Mutating a minibinder against a Clostridium botulinum ComF family protein

The target was a ComF family protein from Clostridium botulinum, possibly just one domain of it: ISLVSSVYYSGNVKELILKLKYKSEFISGKAFINYMMDTIDIHHIKFDIITYVPSSKKALKERGYNQGEYLAKLVAEKTNKKVVKVLEKSKKTKDQIGLTKNQRWENLKNSFKCVDINKIQGKNILLVDDVLTTGATTFYCSKEMILNGAKDVSILTVAKSTL

The starting design was a 93-residue minibinder: SLVVLFEENLTLRDRDGREVEFDLQVRRQLRRDDDDDDDDDLYDFVIRVTRYDPNGDRPIVITIYIAGAEYSEDEVRDKKDIARQIARELAEN

This is the structural model for those sequences.
Amino acid sequence: ISLVSSVYYSGNVKELILKLKYKSEFISGKAFINYMMDTIDIHHIKFDIITYVPSSKKALKERGYNQGEYLAKLVAEKTNKKVVKVLEKSKKTKDQIGLTKNQRWENLKNSFKCVDINKIQGKNILLVDDVLTTGATTFYCSKEMILNGAKDVSILTVAKSTL
Amino acid sequence: SLVVLFEENLTLRDRDGREVEFDLQVRRQLRRDDDDDDDDDLYDFVIRVTRYDPNGDRPIVITIYIAGAEYSEDEVRDKKDIARQIARELAEN
């Protein structure tokens, strides 16, 4: 199973297509946002601000944008909440392809730091990511925010099986 | 229709050997459409890990919403494993 970068379409953000290649199928950004908005509504998810999993500098250069950030901004538009960048990668990590589950958790330990702590203190955080794998990335992001004063963290992802 | 698939109270030890209590939950929520077709059912999985403070202060709560999953015993087992891993990592701090 592999994930393929999205195509930046015609420079128009509304037409940006997230392509997740799995058995030659793709899912549009509209499909992702529809799943996410339904989930927020059904579960009555409460949050004050929205943030996203940071991209490495290499990933951002290759794709031209952060998929989690793109989705977070779409959720923010529909919920009238602010997107805040509060995390960055703090060390180089190995590619996760080929790693065992335990190796992926160890690889990501201590890999994130907060960069705007005043924005998260006492806040309920919605952390947006595109798909869940082992949960390690979103957990270590959440742990870092909690250690720096965030209240509750709700992580919102889309299942691989919908790909 | 929200269904609790797994619930566990778990006691672990922190770095100082002090006992730390956790509540772990995995739930599913049907995302039924109007067609009522069994073959197309998708679910949200919800993983909730609560770490209770030994002094009775506010607990730490992490909730993961996984939208649009197909249901299987393997998916449930995977979500249980994630919940337990989160608890282990929270106990170490």

The site centered on a target strand, V153 to V158, which paired with the binder's fourth strand. On one side lay the target's Y35, D38, T39 and H43, facing the binder's strands and a loop. On the other, the binder's helix met a target surface including W105, K109 and F139.

Nothing was measured in the lab: every structure and outcome here came from a computer prediction. Each mutant changed two binder residues and was compared with the parent, the best design up to that point.

The first mutant, I64F with Y65Q, was predicted to diminish binding sharply. Both positions lay on the pairing strand, where I64 had rested against the target's I155, and Y65 against its T39, H43, I45, S154 and L156. The mutant could not be placed reliably. Crowding by phenylalanine or loss of the tyrosine ring could have been responsible.

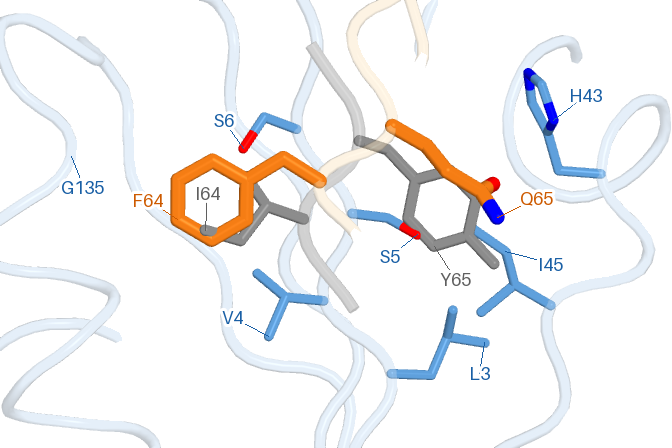
Y65Q and I64F near target H43, I45 and L3 to S6, with old side chains in gray, new ones in orange and target residues in blue. Throughout, dashed lines are the polar contacts of just the one model drawn; the discussion ignores those that don't recur across predictions.

R28A with R58E was predicted to diminish binding. Position 28 had no lasting target contact before or after. R58, in a loop, had formed a salt bridge with the target's D152 and leaned against K151, while glutamate engaged neither. The lost bridge was the likelier cause.

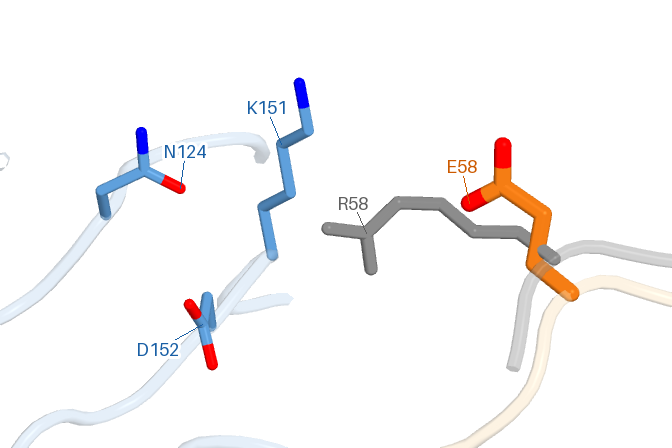
R58E beside target N124, K151 and D152.

For R31N with Y65R, the prediction was greatly diminished binding, with no trustworthy placement. The binder's R31 had reached from a loop to touch the target's Y35, form a salt bridge with D38 and hydrogen bond to T39. Asparagine is shorter and neutral, while arginine at 65 traded a ring for a flexible, charged chain. Either could have hurt.

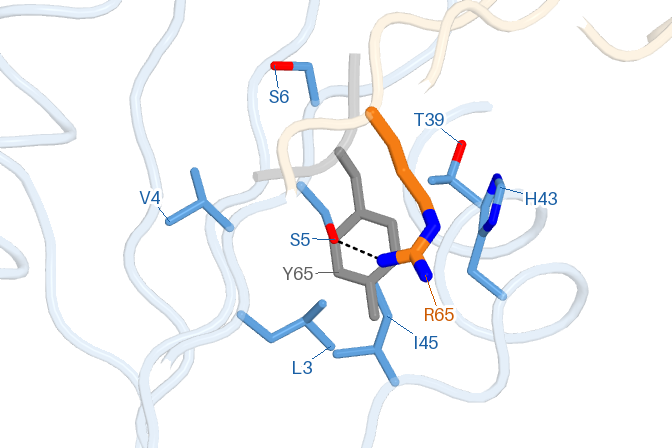
Y65R near target T39, H43 and I45.

A69V with E89F was predicted to diminish binding severely, leaving the arrangement uncertain. A69 had only grazed the target around A159. E89, on the binder's helix, had lain against the target's W105, F139 and Y140, with a salt bridge to K109 and a hydrogen bond to Y140. Phenylalanine might seem suited to those aromatic neighbors, but it can supply neither polar interaction.

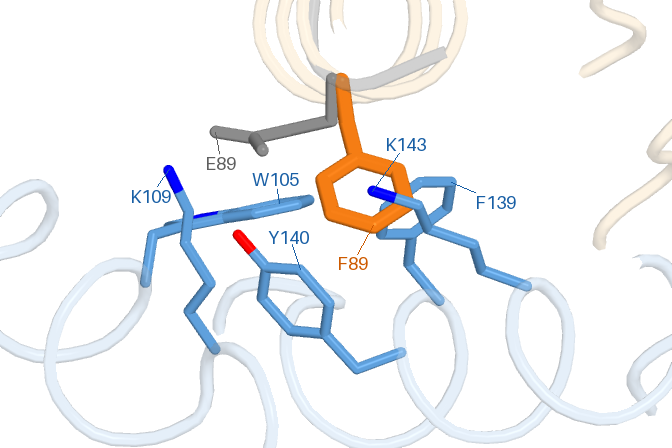
E89F overlaid on the parent's pose, with target W105, K109, F139 and Y140.

Combining A67L and A69H was predicted to diminish binding by a wide margin. Leucine touched more of the target, including M36, T39 and V158, and histidine reached K160. However, the binder shifted, losing the backbone hydrogen bonds from position 67 to the target's T157 and A159, and its R58 salt bridge. The added contacts apparently did not repay the disrupted strand pairing.

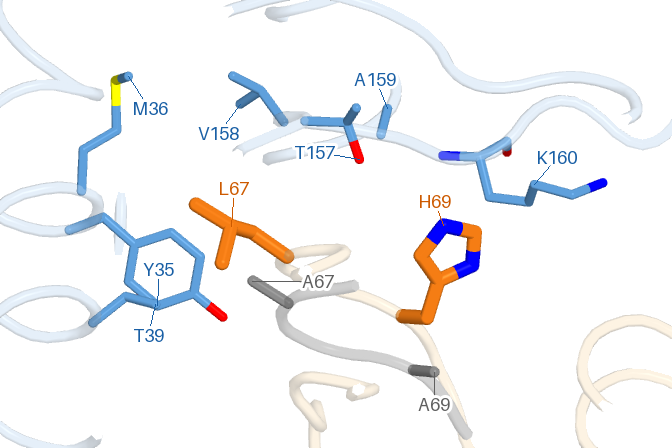
A67L and A69H among target Y35, M36, T39 and T157 to K160.

D44N with T63Y was predicted to diminish binding heavily, and no dependable complex emerged. The binder's D44 had hydrogen bonded to the target's T39 and H43, and T63 had paired backbones with V153 and I155. Removing the charge may have weakened the former bonds, or a bulky ring may have disturbed the latter.

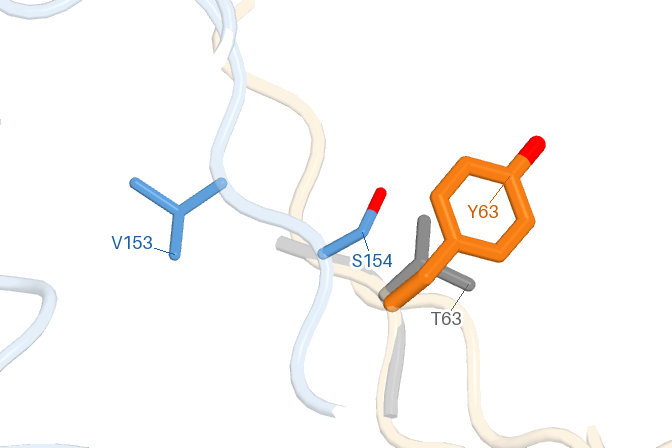
T63Y overlaid on the parent's pose beside target V153 and S154.

R32P with Q85R was predicted to boost binding. On the binder's helix, Q85 had simply rested against the target's W105. Arginine kept that contact and added a hydrogen bond to N102 and a salt bridge with E106, suiting a long, positive side chain beside a ring and an acid. Proline also brought loop position 32 against the target's I42, so the credit could not be divided. This mutant became the parent.

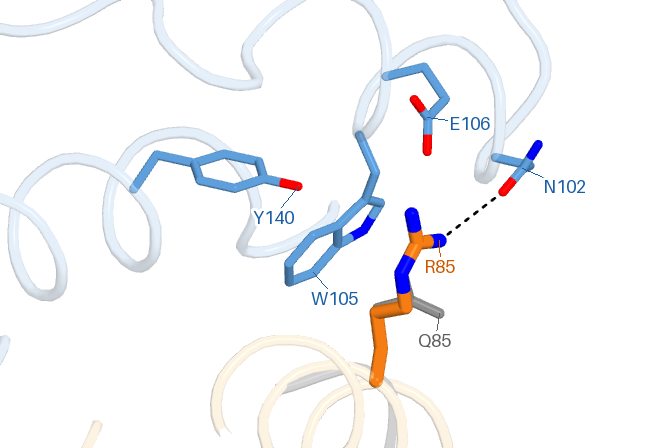
Q85R with target N102, W105, E106 and Y140.

Binding was predicted to diminish steeply with R58N and Y65L. Asparagine gave up the salt bridge to the target's D152. Leucine preserved the strand pairing but lost contact with the target's S154 and an additional hydrogen bond to T157, while the binder's D44 lost its bond to T39. Leucine may have fitted this surface less well than a flat ring.

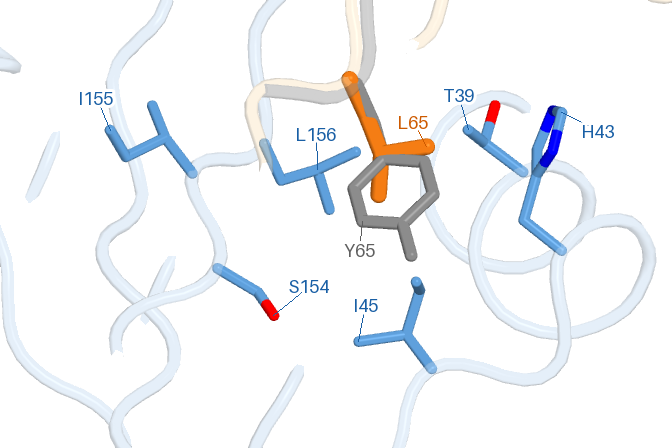
Y65L with target T39, H43, I45 and S154 to L156.

D39N with Y65Q was predicted to diminish binding drastically, with no credible placement. The binder's D39, a loop residue, had made no persistent target contact in the parent, so suspicion fell mainly on replacing the well-embedded tyrosine with polar glutamine.

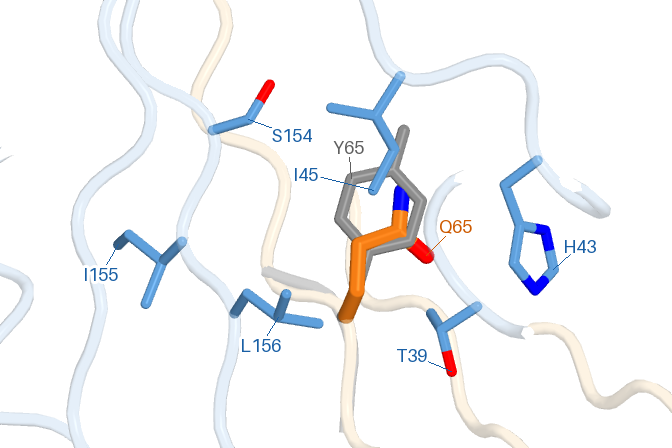
Y65Q with target T39, H43, I45 and S154 to L156.

Q29K with A67G was predicted to diminish binding greatly. Lysine touched the target's I42 and H43 just as glutamine had. Glycine, however, lost the pairing with the target's T157 and A159 and bonded to S5 instead, as the binder shifted and shed contacts elsewhere. Glycine's flexibility often destabilizes strands, which may explain the slip.

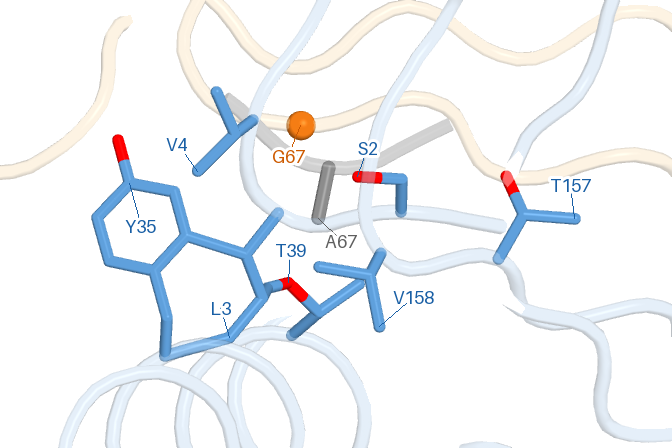
A67G near target S2 to V4, Y35, T39, T157 and V158.

The prediction for I64R with Y65L was again much diminished binding, without a reliable complex. The binder's I64 had nestled against the target's L132 and I155. Arginine probably put a charge in an oily spot, compounding the loss of the neighboring ring.

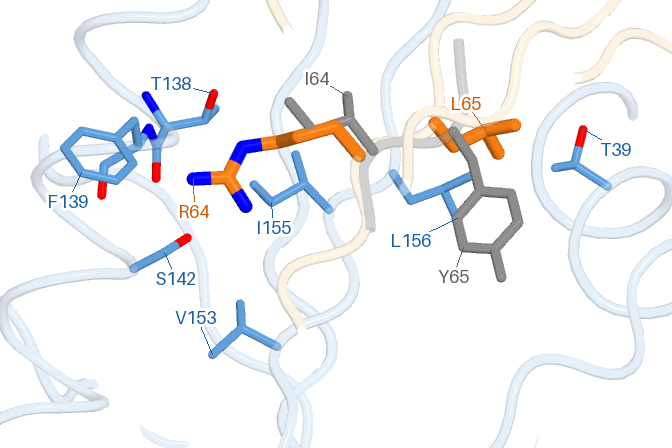
Y65L and I64R overlaid on the parent's pose near target T39, F139, I155 and L156.

R31N with Y65F was predicted to diminish binding. Asparagine only brushed the target's Y35, D38 and T39, forfeiting arginine's salt bridge and hydrogen bonds. Phenylalanine retained most of tyrosine's contacts, although it lost the target's S154, and the binder's V61 and T63 came unpaired from V153. The more direct losses were at position 31.

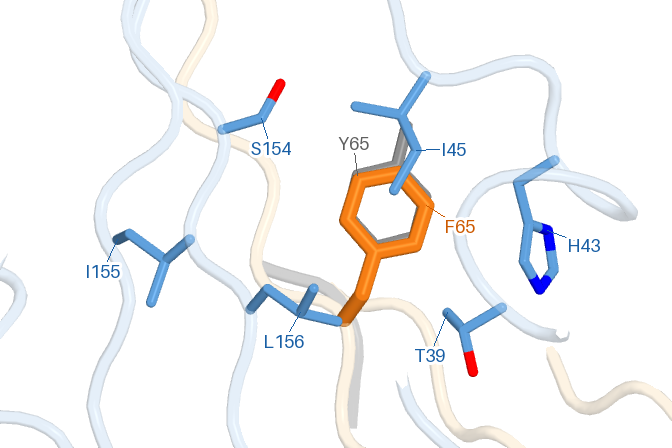
Y65F with target T39, H43, I45 and S154 to L156.

E75I with I86M was predicted to boost binding. Both lay in the binder's helix, where position 75 made no stable target contact either way and methionine met the target's F139 as isoleucine had. Nearby, the binder's V61 gained contact with the target's D152, and I62 with S142. Flexible methionine may have let the surfaces settle together, but the contacts offered no firm explanation. This became the new parent.

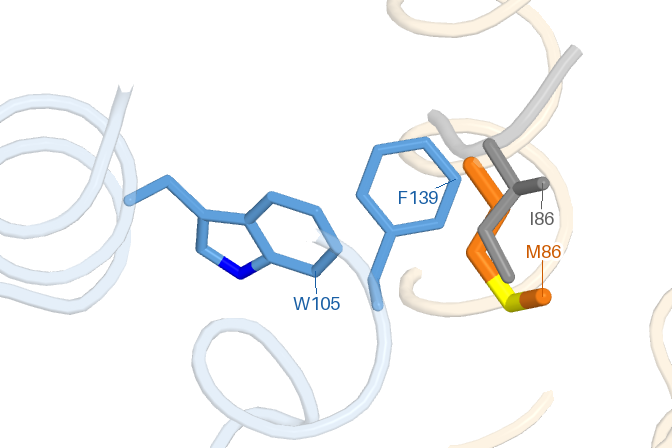
I86M beside target W105 and F139.

I60N with A67L was predicted to leave binding about the same, so the parent stayed. Asparagine kept the contact with the target's I146 and added a hydrogen bond to the K151 backbone. Leucine reached the target's Y35, T39 and V158, this time with strand pairing intact, though the binder's D44 lost its hydrogen bonds. Leucine could therefore fit here, suggesting that the earlier shift involved A69H.

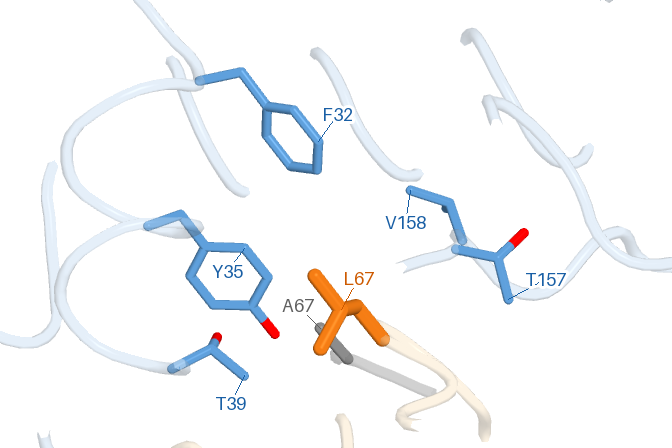
A67L among target F32, Y35, T39, T157 and V158.

V46F with Y65H was predicted to diminish binding substantially. The binder's V46 had skimmed the target's H43, and phenylalanine found no lasting partner. Histidine kept the backbone bonds and most of tyrosine's neighbors, exchanging the target's S154 for L156. These modest differences did not explain so large a drop, though a more polar ring or crowding within the binder might.

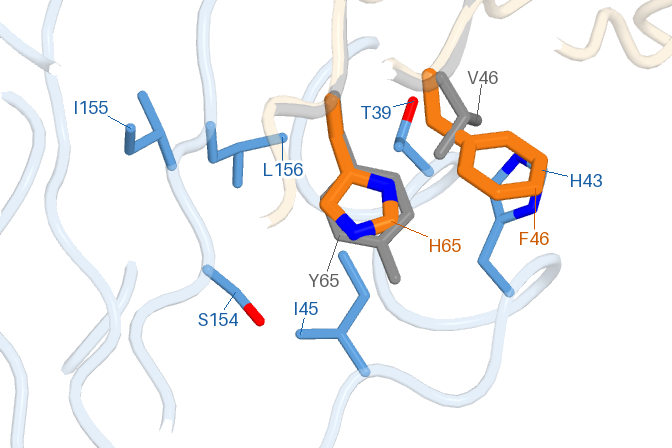
Y65H and V46F near target T39, H43, I45 and S154 to L156.

Y65F with E92D made little difference to predicted binding, and the parent was kept. Phenylalanine reproduced tyrosine's contacts, while the shorter aspartate on the binder's helix lost the salt bridge to the target's K109. Both the hydroxyl and that bridge seemed dispensable, pointing to R31N as the main cost in the earlier Y65F mutant.

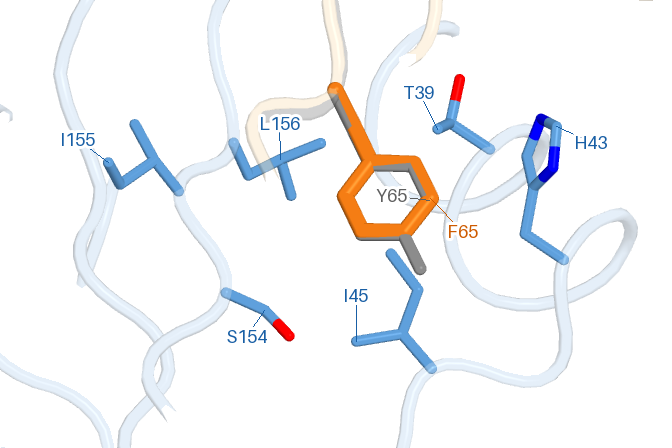
Y65F alongside target T39, H43, I45 and S154 to L156.

With I64L and N93S, predicted binding was essentially unchanged, and neither mutation was kept. Leucine met the target's L132 and I155 as isoleucine had, and serine at the binder's tip touched K143. A hydrophobic side chain of the same size appeared acceptable at 64.

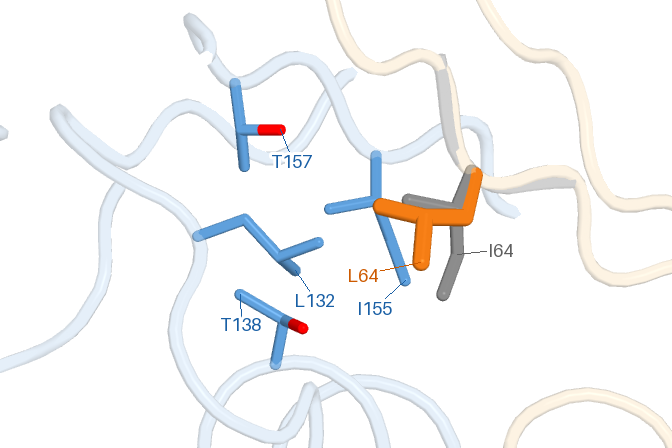
I64L with target L132, T138, I155 and T157.

The best design overall carried R32P, Q85R, E75I and I86M, and had a confidently modelled interface and better predicted binding than the start: SLVVLFEENLTLRDRDGREVEFDLQVRRQLRPDDDDDDDDDLYDFVIRVTRYDPNGDRPIVITIYIAGAEYSEDIVRDKKDIARRMARELAEN

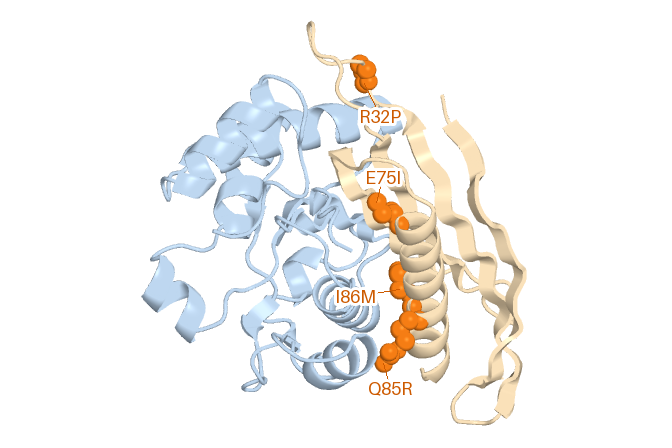
The final complex, with the target in pale blue, the binder in pale orange and side chains that differ from the start as orange spheres.

Against this target, the predictions favored a binder strand, V61 to A67, paired backbone to backbone with the target's V153 to A159. They favored isoleucine or leucine at 64, facing the target's L132 and I155, and tyrosine or phenylalanine at 65, against T39, H43 and I45. Position 67 accommodated alanine or leucine, provided the pairing held.

Around that strand, the predictions favored long, charged side chains with matching target partners: R31 with D38, R58 with D152, R85 with E106 and E89 with K109. The binder's D44 supplied hydrogen bonds to the target's T39 and H43, while I62, M86 and L90 gave the target's F139 hydrophobic cover.

Because mutations came in pairs, individual blame remained an inference. Still, the predictions argued against removing the arginines at 31 and 58 or the glutamate at 89, putting charge or extra bulk at 64, departing from a tyrosine or phenylalanine ring at 65, and placing glycine at 67.